Fitting a nanobody to a charged face of a Cytophagales lipoprotein

The chemical problem at this site was a surface where aspartates and glutamates mingle with basic residues, prolines and leucines. Covering a carboxylate strips away its water, so a binder has to offer polar partners while also fitting the greasy spots nearby. The target was a Cytophagales lipoprotein, possibly just one domain of it, and the binder was a nanobody. All structures and outcomes here were computed rather than measured, with each change judged from the predicted interface.

Target sequence: MTLKNLVFQTYIFKHAWHAIFFAIVFMCLEGCRNRTLKDYGHDVGAIKNEVKSRKIHRVSETEYQQWTANKGLEISRIAQKYLNRAYNKGLETNKVSSAKEFSKLLPLANIDSLAKVYKVDIQPISFERKQVDDLYPVEADYWKKYKSGGTALKPTTEYVENRRKRVFIAPIYLKVAVGMWSIHFDRQNVIQQIVKEREQKKKKRKS

Starting nanobody: QVQLQESGGGLVQAGGSLRLSCAASGNTFSSYTTGWYRQAPGKEREFVAAIFSSGATNYADSVKGRFTISRDNAKNTVYLQMNSLKPEDTAVYYCASRKGLYWGQGTQVTVSS

A model of the two together, with the target as the first chain:
């Protein structure tokens, strides 16, 4: 078993999660909670069968948030390494003359491959852009913080698309901040990955 | 490797309509944000409209109520329906995927008075 295999398994499925608006209480008491979904009167087809088998109310909102923050940081660090290599080569070959031109190096095939491995969308967004209307609010706010002279750009996360996705944002650094890594996680895929990771841990302890 | 191809531009009289198409190969539009941008001669490229992976849309103030962005996932195509066209809409129109990572070659729209 390798880290690549573990990472690959955590991103196997990108289900079209039906964003069916069932109010599920994530803060559940443990005891008799196996019947809680029945008590709420839920009866939803194939998606519910998959979710019910993993007892979805055992994945807390905090756990979902923490998992995506941790994975977002991991992914952004790898993507930054790939960009650093491309930037150094771009300077040597005169493809770019400064860090602000980093978007001329994009797209990068290794970042696209990274996105496929982790089952995420990785969007490097330049601060040189003049308009933010094609950005999520959290991305536009991050850009605005840069434009107002902010020097302490921190990683951040936020829900988007009626909580169906979570966005992780970290700065792109080439000596100075020049953009943001915007990494998009589908809620259903993340929950499935968390459940699969729990089952793999349980299976390894039994064997 | 993403390739984008615009079509549907042309010459139209003021008050007329056009529908632009952007067909993609190499990725799926439903997974990413796609936008339309335009550039008039001697001006900088400006935002026109975007459609997010959820289907939510956003428009520049200058086109709200006249232009409609839409997506056909089965055809992997994004459209820009442009109604009530004005001479100031004259520009080369570009589609872009993934917030400007991939650009098409552009299609000319000319609105005569």
């Amino acid at each position: 078993m390798t880290l690549k295999n573990l990472v690959f398994q955590t991103y196997i499925f990108k289900h079209a999660w039906h964003a069916i608006f069932f109010a599920i209480v994530f803060m559940c008491l443990e005891g008799c909670r196996n019947r809680t979904l029945k008590d709420y009167g839920h009866d939803v087809g194939a998606i519910k069968n998959e979710v019910k088998s993993r007892k979805i109310h055992r994945v807390s909102e905090t756990e979902y948030q923490q998992w995506t923050a941790n994975k977002g940081l991991e992914i952004s660090r790898i993507a930054q390494k790939y960009l650093n290599r491309a930037y150094n080569k771009g300077l040597e070959t005169n493809k770019v003359s400064s860090a602000k031109e980093f978007s001329k190096l994009l797209p990068l095939a290794n970042i696209d491959s990274l996105a496929k491995v982790y089952k995420v969308d990785i969007q490097p967004i330049s601060f040189e852009r003049k308009q933010v209307d094609d950005l999520y609010p959290v991305e536009a706010d991050y850009w605005k913080k840069y434009k107002s002279g902010g020097t302490a750009l921190k990683p951040t996360t936020e829900y988007v698309e009626n909580r169906r996705k979570r966005v992780f944002i970290a700065p792109i650094y080439l000596k100075v901040a020049v953009g943001m890594w915007s990494i998009h996680f589908d809620r259903q895929n993340v929950i499935q990955q968390i459940v699969k990771e729990r089952e793999q841990k349980k299976k390894k302890r039994k064997s | 490797q993403v390739q984008l191809q615009e079509s549907g531009g042309g010459l139209v009289q003021a008050g007329g309509s056009l529908r632009l198409s952007c067909a993609a190969s190499g990725n799926t539009f439903s997974s990413y944000t796609t936008g339309w941008y335009r550039q008039a001669p001697g001006k900088e490229r400006e935002f026109v409209a975007a459609i997010f992976s959820s289907g939510a849309t956003n428009y520049a103030d200058s086109v709200k109520g006249r232009f409609t962005i839409s997506r056909d996932n089965a055809k992997n195509t994004v459209y820009l329906q442009m109604n009530s066209l004005k001479p100031e809409d004259t520009a080369v129109y570009y589609c872009a995927s993934r917030k400007g990572l991939y650009w098409g070659q552009g299609t000319q729209v000319t609105v005569s008075s």

Numbering runs sequentially along each chain, with no antibody scheme. Each variant was built on the best design so far, which I call the reference, and its changes were kept only where I say so.

At the start, the nanobody's framework and CDR2 surrounded target D133 and D134, with CDR2 also reaching target E161. CDR3 spanned target P107, D112, D121, P124 and E139.

The first variant combined F52H, S54R and R98H, and predicted binding dropped sharply. Binder F52 had rested on target D134, L135 and Y136, S54 had made a backbone hydrogen bond to target E161, and R98 had a salt bridge with target D121. Histidine is mostly neutral, a poor stand-in for that charge, but no reliable pose emerged to check this.

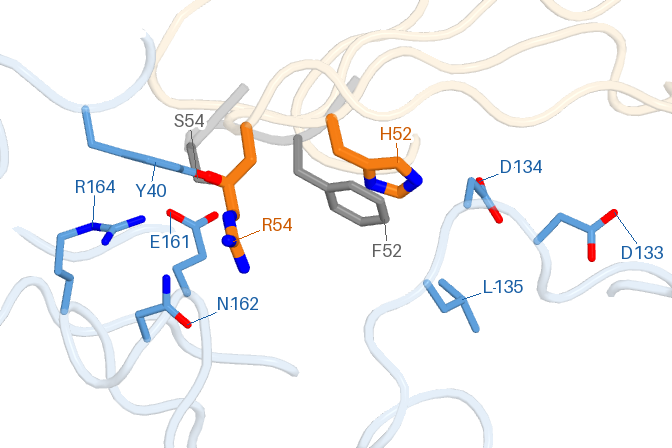
Binder S54R and F52H near target D134, L135 and E161, with old side chains gray, new ones orange and target residues blue. Throughout, dashed lines are the polar contacts of just the one model drawn; the text goes by what most predictions agree on, which may be fewer bonds.

With R98K, L101G and Y102R in the sequence, expected affinity was much lower. In CDR3, L101 had leaned on target P124, while Y102 had covered target P107 and hydrogen bonded to D112. The model could not settle on a complex, possibly because both proline contacts were disturbed.

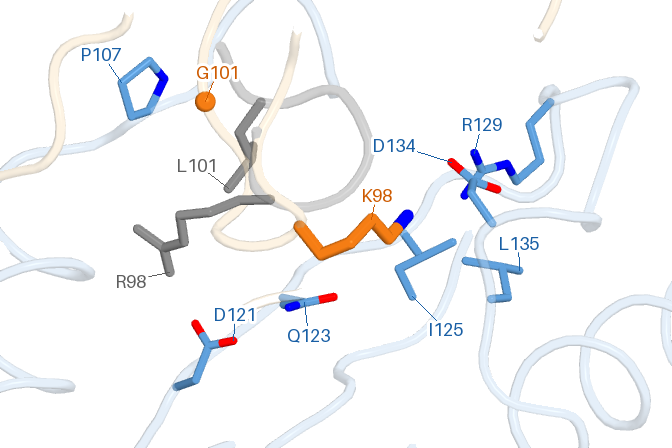
Binder R98K and L101G near target D121, Q123 and P107.

Modelled binding by the S31T, R98K variant resembled that of the reference. In CDR1, T31 turned a glancing contact with target K165 into a backbone hydrogen bond. Binder K98 kept the bridge to target D121 and lay against it and Q123, so lysine seemed an adequate substitute here. The reference stayed.

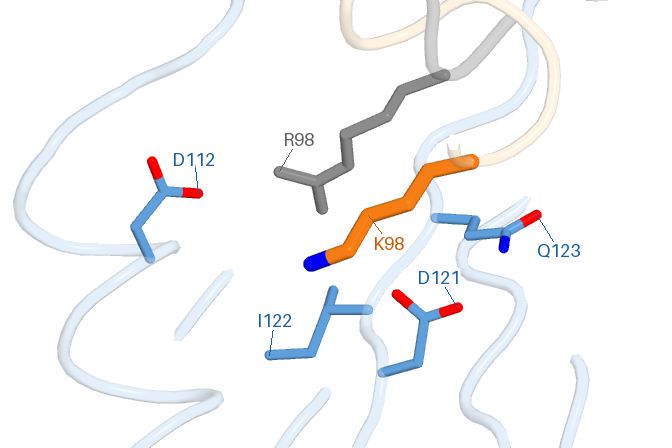
Binder R98K near target D121 and Q123.

My read of the prediction for F29K, F52Y and K99A was a large loss in affinity. Binder F29 had no stable target contact, though that position usually anchors CDR1 inward. Binder K99 had touched target Q123, D134 and L135, bridged to E139 and made a backbone hydrogen bond to R129. Without a dependable pose, I could not apportion blame.

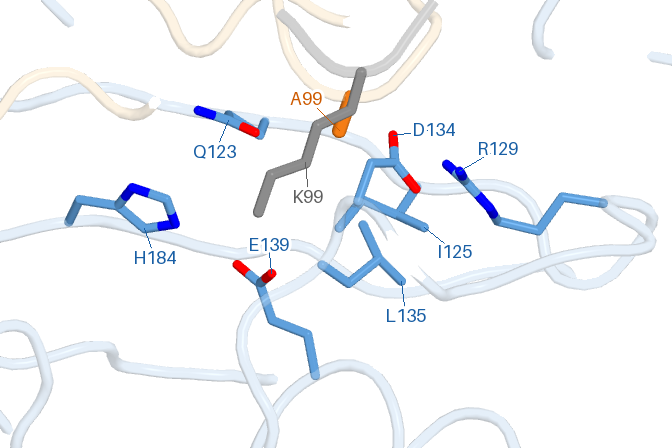
Binder K99A near target R129, D134 and E139.

Engineering in L101I and Y102L gave the target a predicted looser partner. Binder I101 kept target P124 and added P107, but L102 only grazed P107 and had no hydroxyl for D112. Around target D134, binder T33 gained contact and F47 lost it. The extra isoleucine packing apparently did not make up for the tyrosine.

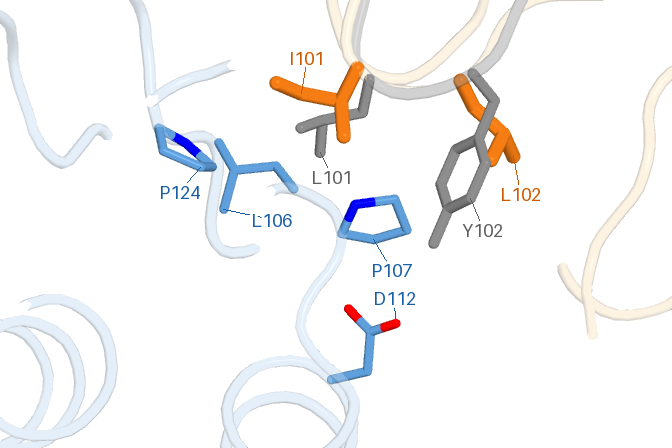
Binder L101I and Y102L near target P107, D112 and P124.

Computationally, the binder carrying L101I and Y102G bound far less well than the reference. Its placement was uncertain. It differed from the previous variant only at 102, which suggests that even leucine there offered packing or loop stiffness that glycine lacked.

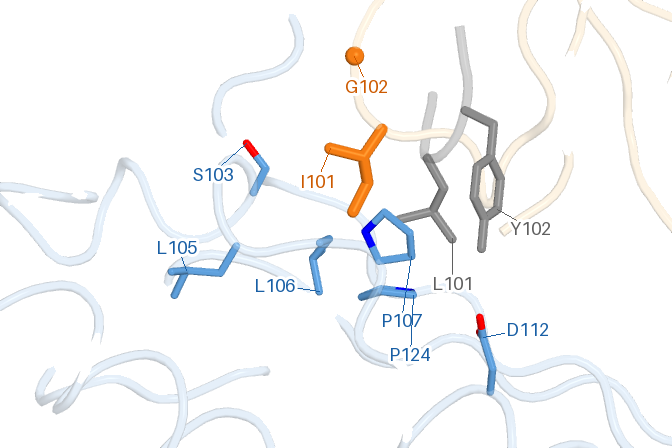
Binder L101I and Y102G, laid onto the earlier pose, near target P107, D112 and P124.

Per the model, R98K, L101A and Y102V moved binding downward. This time binder K98 touched target Q123 without bridging to D121. A101 merely brushed target L106 and P107, and V102 made no lasting contact. Binder T33 picked up target D134, but the shortened CDR3 side chains probably left too little packing.

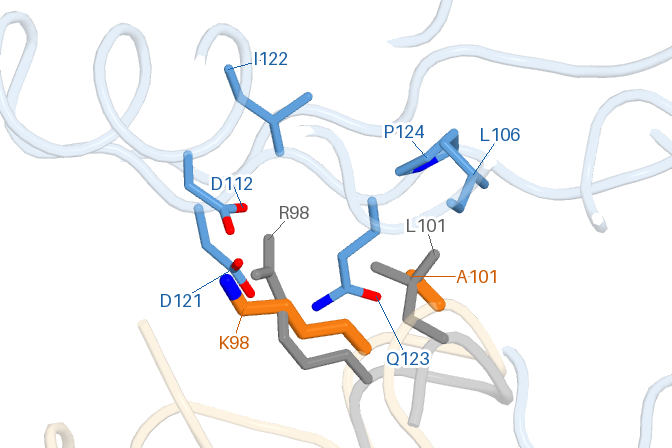
Binder R98K and L101A near target L106, D121, Q123 and P124.

Once F52N, S53W and N58Y went in, predicted affinity fell steeply. Binder S53 had hydrogen bonded to target E161, and N58 to the backbone of target D133. Two small polar groups became bulky rings while 52 lost its own ring. Poor fit is plausible, although the pose was too uncertain to tell.

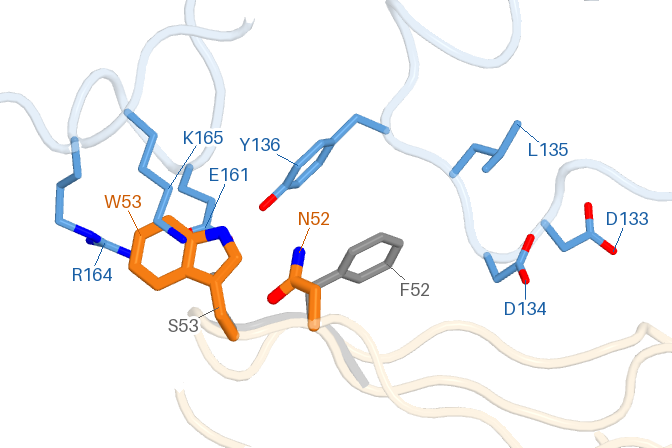
Binder S53W and F52N, laid onto the earlier pose, near target D134, Y136 and E161.

Computed binding by the Y32F, F52Y, Y102R variant trailed the reference badly. Binder Y32 had sat against target D121 and now lacked its hydroxyl. Arginine at 102 might seem a match for target D112, but neither variant carrying it produced a trustworthy complex.

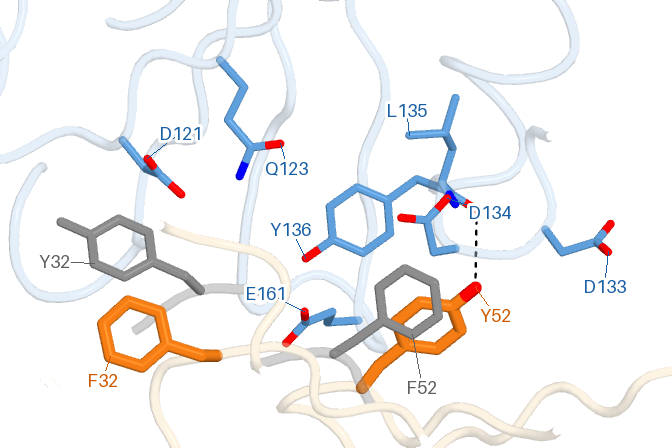
Binder F52Y and Y32F near target D121, D134 and Y136.

For S53N, S54N and R98E, I read the model as calling a large loss. Both binder serines that had bonded to target E161 were enlarged, and a negative charge replaced the partner of target D121. Repulsion is a reasonable guess, with no firm pose to support it.

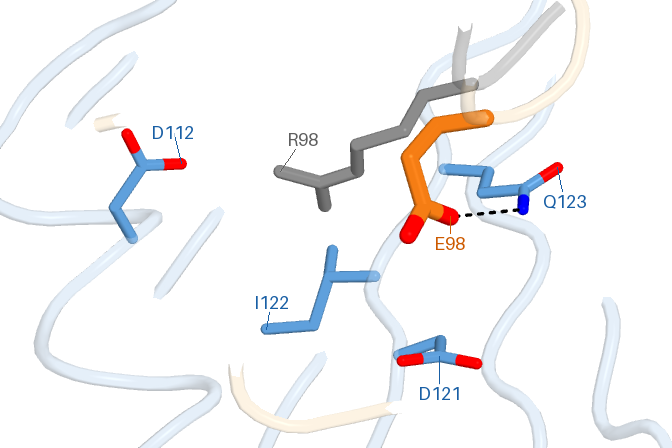
Binder R98E near target D112 and D121.

Introducing S31T, L101I and Y102F made for a looser partner in the prediction. Binder T31 only skimmed target D121 and K165, I101 met target L106 and P124, and K99 lost target Q123. Binder F102 still covered target P107 but could not hydrogen bond to D112. That points to the tyrosine hydroxyl, though L101I was never tested alone.

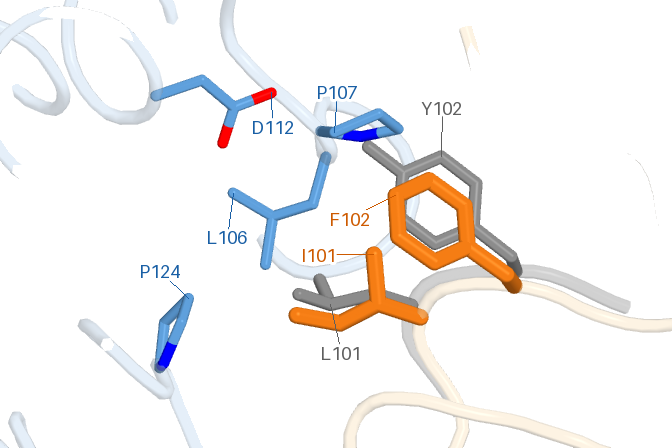
Binder L101I and Y102F near target L106, P107, D112 and P124.

In the computation, the binder with R98N and L101F compared very unfavorably with the reference. It gave up the charge facing target D121 and put a rigid ring where leucine had fitted against target P124. No convincing pose was found, so either could have mattered.

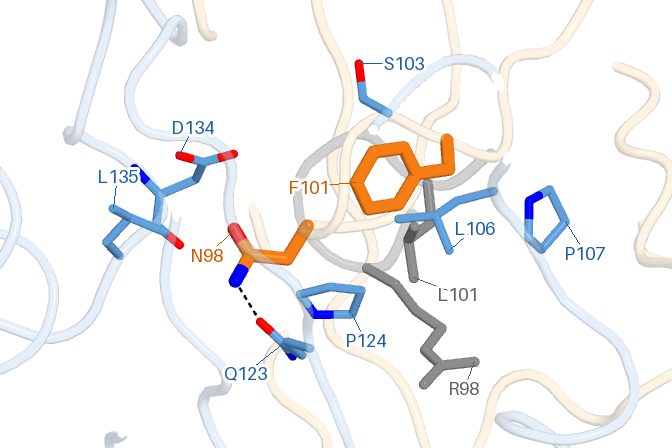
Binder L101F and R98N near target P107, Q123 and P124.

According to the model, F52Y, A56P and K99A sent binding down. Binder A56 in CDR2 had no consistent target contact, and the new complex was unresolved. Every variant with F52Y had now fallen short, hinting that its hydroxyl fitted poorly near target D134 to Y136, but other changes always came with it.

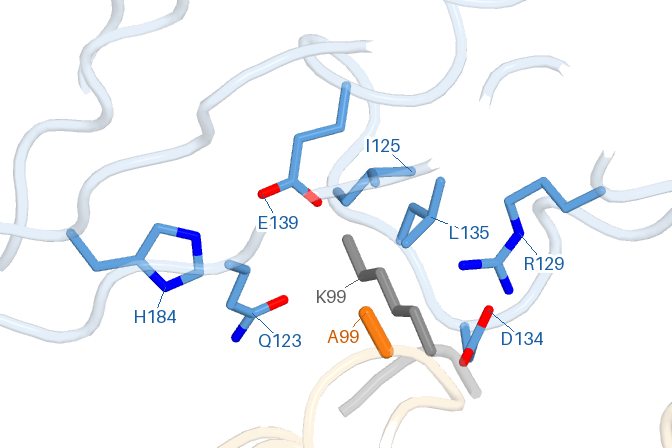
Binder K99A near target Q123, L135 and E139.

With S31T and K99A in place, expected affinity was higher, and this became the reference. Binder A99 gave up the bridge to target E139, kept the backbone bond to R129 and settled against I125. T31 bonded through the backbone to target K165, R98 gained packing on target D121 and Q123, and S53 lost target E161. Perhaps burying the long lysine had cost more than its salt bridge returned. The earlier losses with K99A thus seem to have depended on its companions.

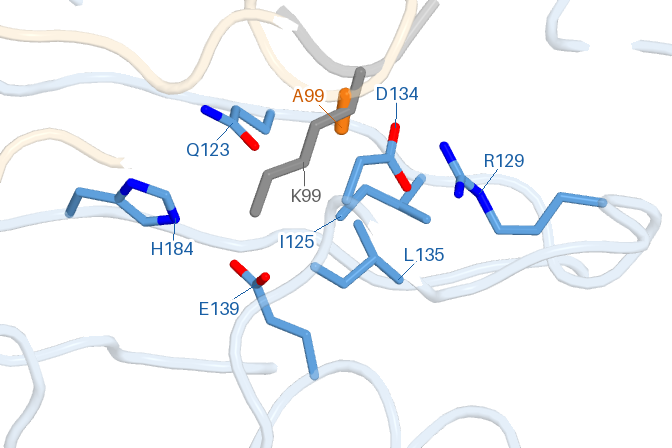
Binder K99A near target I125, R129 and E139.

Predicted binding by the F52R, A56S, R98Y variant surpassed that of the reference, and all three changes were kept. The pose shifted. Binder R52 still lay on target Y136 and now hydrogen bonded to the D134 backbone, a job suited to arginine's long stem and polar tip. S56 reached target E161, while Y98 left target D121 to lie on P107, as aromatic rings often do with proline.

Binder T28 gained packing and a hydrogen bond at target D112, and T31 moved its backbone bond from target K165 to Q123. Binder Y32 left target D121, and F47 lost a backbone bond to target Q131. With so much moving, no single change earned the credit.

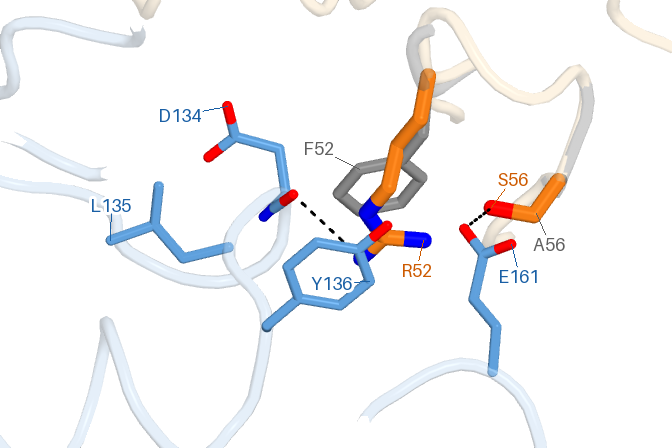
Binder F52R and A56S near target D134, Y136 and E161, with the old binder laid onto the new pose.

My reading of T31H and A99I was a large predicted loss. Binder H31 kept the backbone bond to target Q123. I99 kept its backbone bond to target R129 and traded packing on Q123 for P124 and I125. These contacts do not explain the drop, though the added bulk may have caused strain.

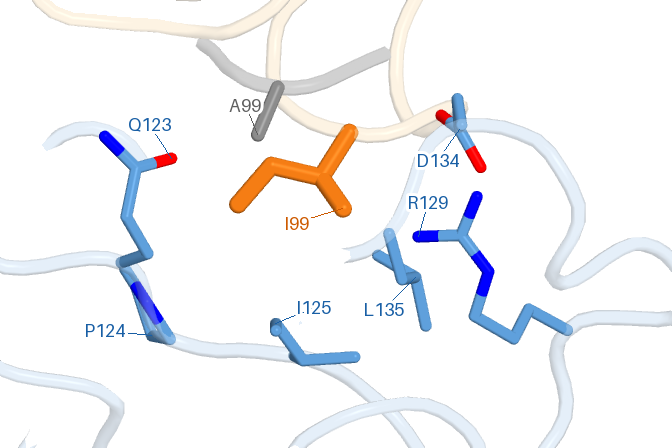
Binder A99I near target P124, I125 and R129.

Building in R52K, S53L and S54R left the target with a much looser modelled partner. In the reference, binder S53 hydrogen bonded to target D121, while S54 bonded to target E161 and touched K165. Leucine has no hydroxyl, arginine might be repelled by K165, and lysine at 52 offers fewer donors. These remain guesses, since the model found no secure placement.

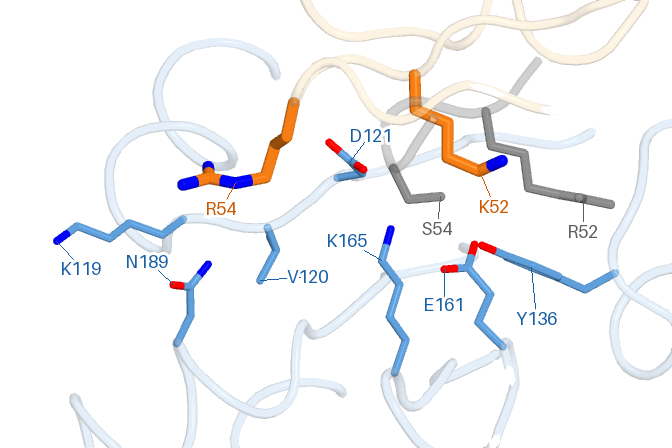
Binder R52K and S54R near target Y136, E161 and K165.

Computationally, the binder carrying T28F, T31S and S56P bound better than the reference and replaced it. Binder F28 exchanged a hydrogen bond to target D112 for packing across P107, A109 and D112. S31, the original residue, kept the backbone bond to target Q123. P56 rested against target E161, which lost its hydrogen bonds from binder positions 54 and 56, and L101 gained target S103. Broader packing, perhaps with a stiffer CDR2, seems to have outweighed the lost polar contacts.

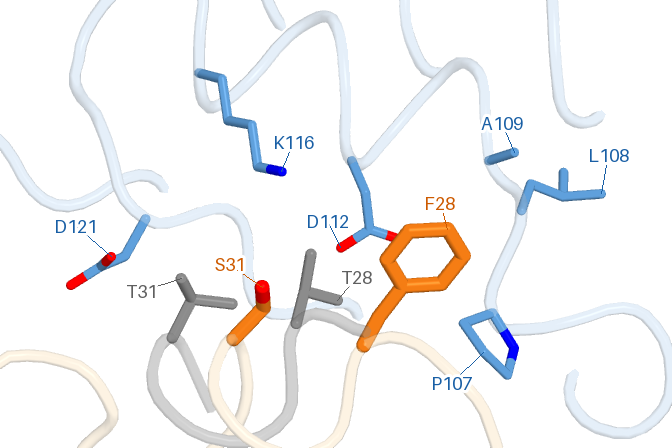
Binder T28F and T31S near target P107, A109 and D112.

That design was the best overall. It differed from the start by T28F, F52R, A56P, R98Y and K99A, and had a confidently modelled interface and far better predicted binding.

Final nanobody: QVQLQESGGGLVQAGGSLRLSCAASGNFFSSYTTGWYRQAPGKEREFVAAIRSSGPTNYADSVKGRFTISRDNAKNTVYLQMNSLKPEDTAVYYCASYAGLYWGQGTQVTVSS

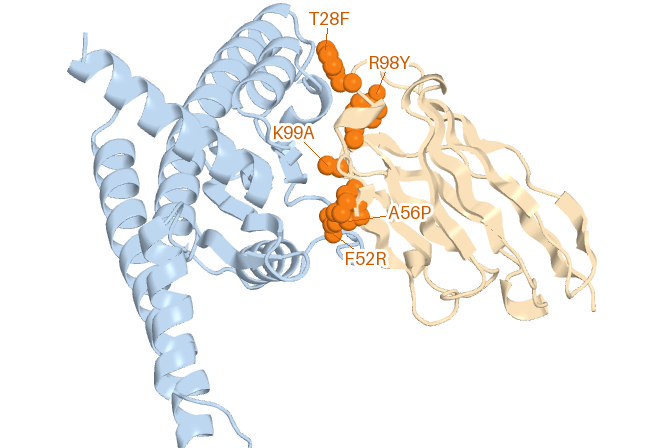
The final complex, with the target pale blue, the binder pale orange and side chains that differ from the start as orange spheres.

For this target, the predictions favor aromatic cover around P107, supplied by binder F28, Y32 and Y98, with Y32 also hydrogen bonding to target D112. They favor keeping binder L101 against target S103 and L106, and Y102 for its bond to the L106 backbone. Around target D133 and D134, they favor packing from binder F47 and A50 and hydrogen bonds from Y37, R52 and N58. Small residues suited the rest: binder S31 and T33 for backbone bonds to target Q123, S53 for target D121, P56 against target E161, and alanine at 99.

The predictions argue against enlarging the binder serines at 53 and 54, replacing 101 and 102, or adding bulk at 31 and 99, although these were all tested in combinations. They also suggest that this site's acids need not all be matched with positive charges, since the design improved while giving up its salt bridges to target D121 and E139.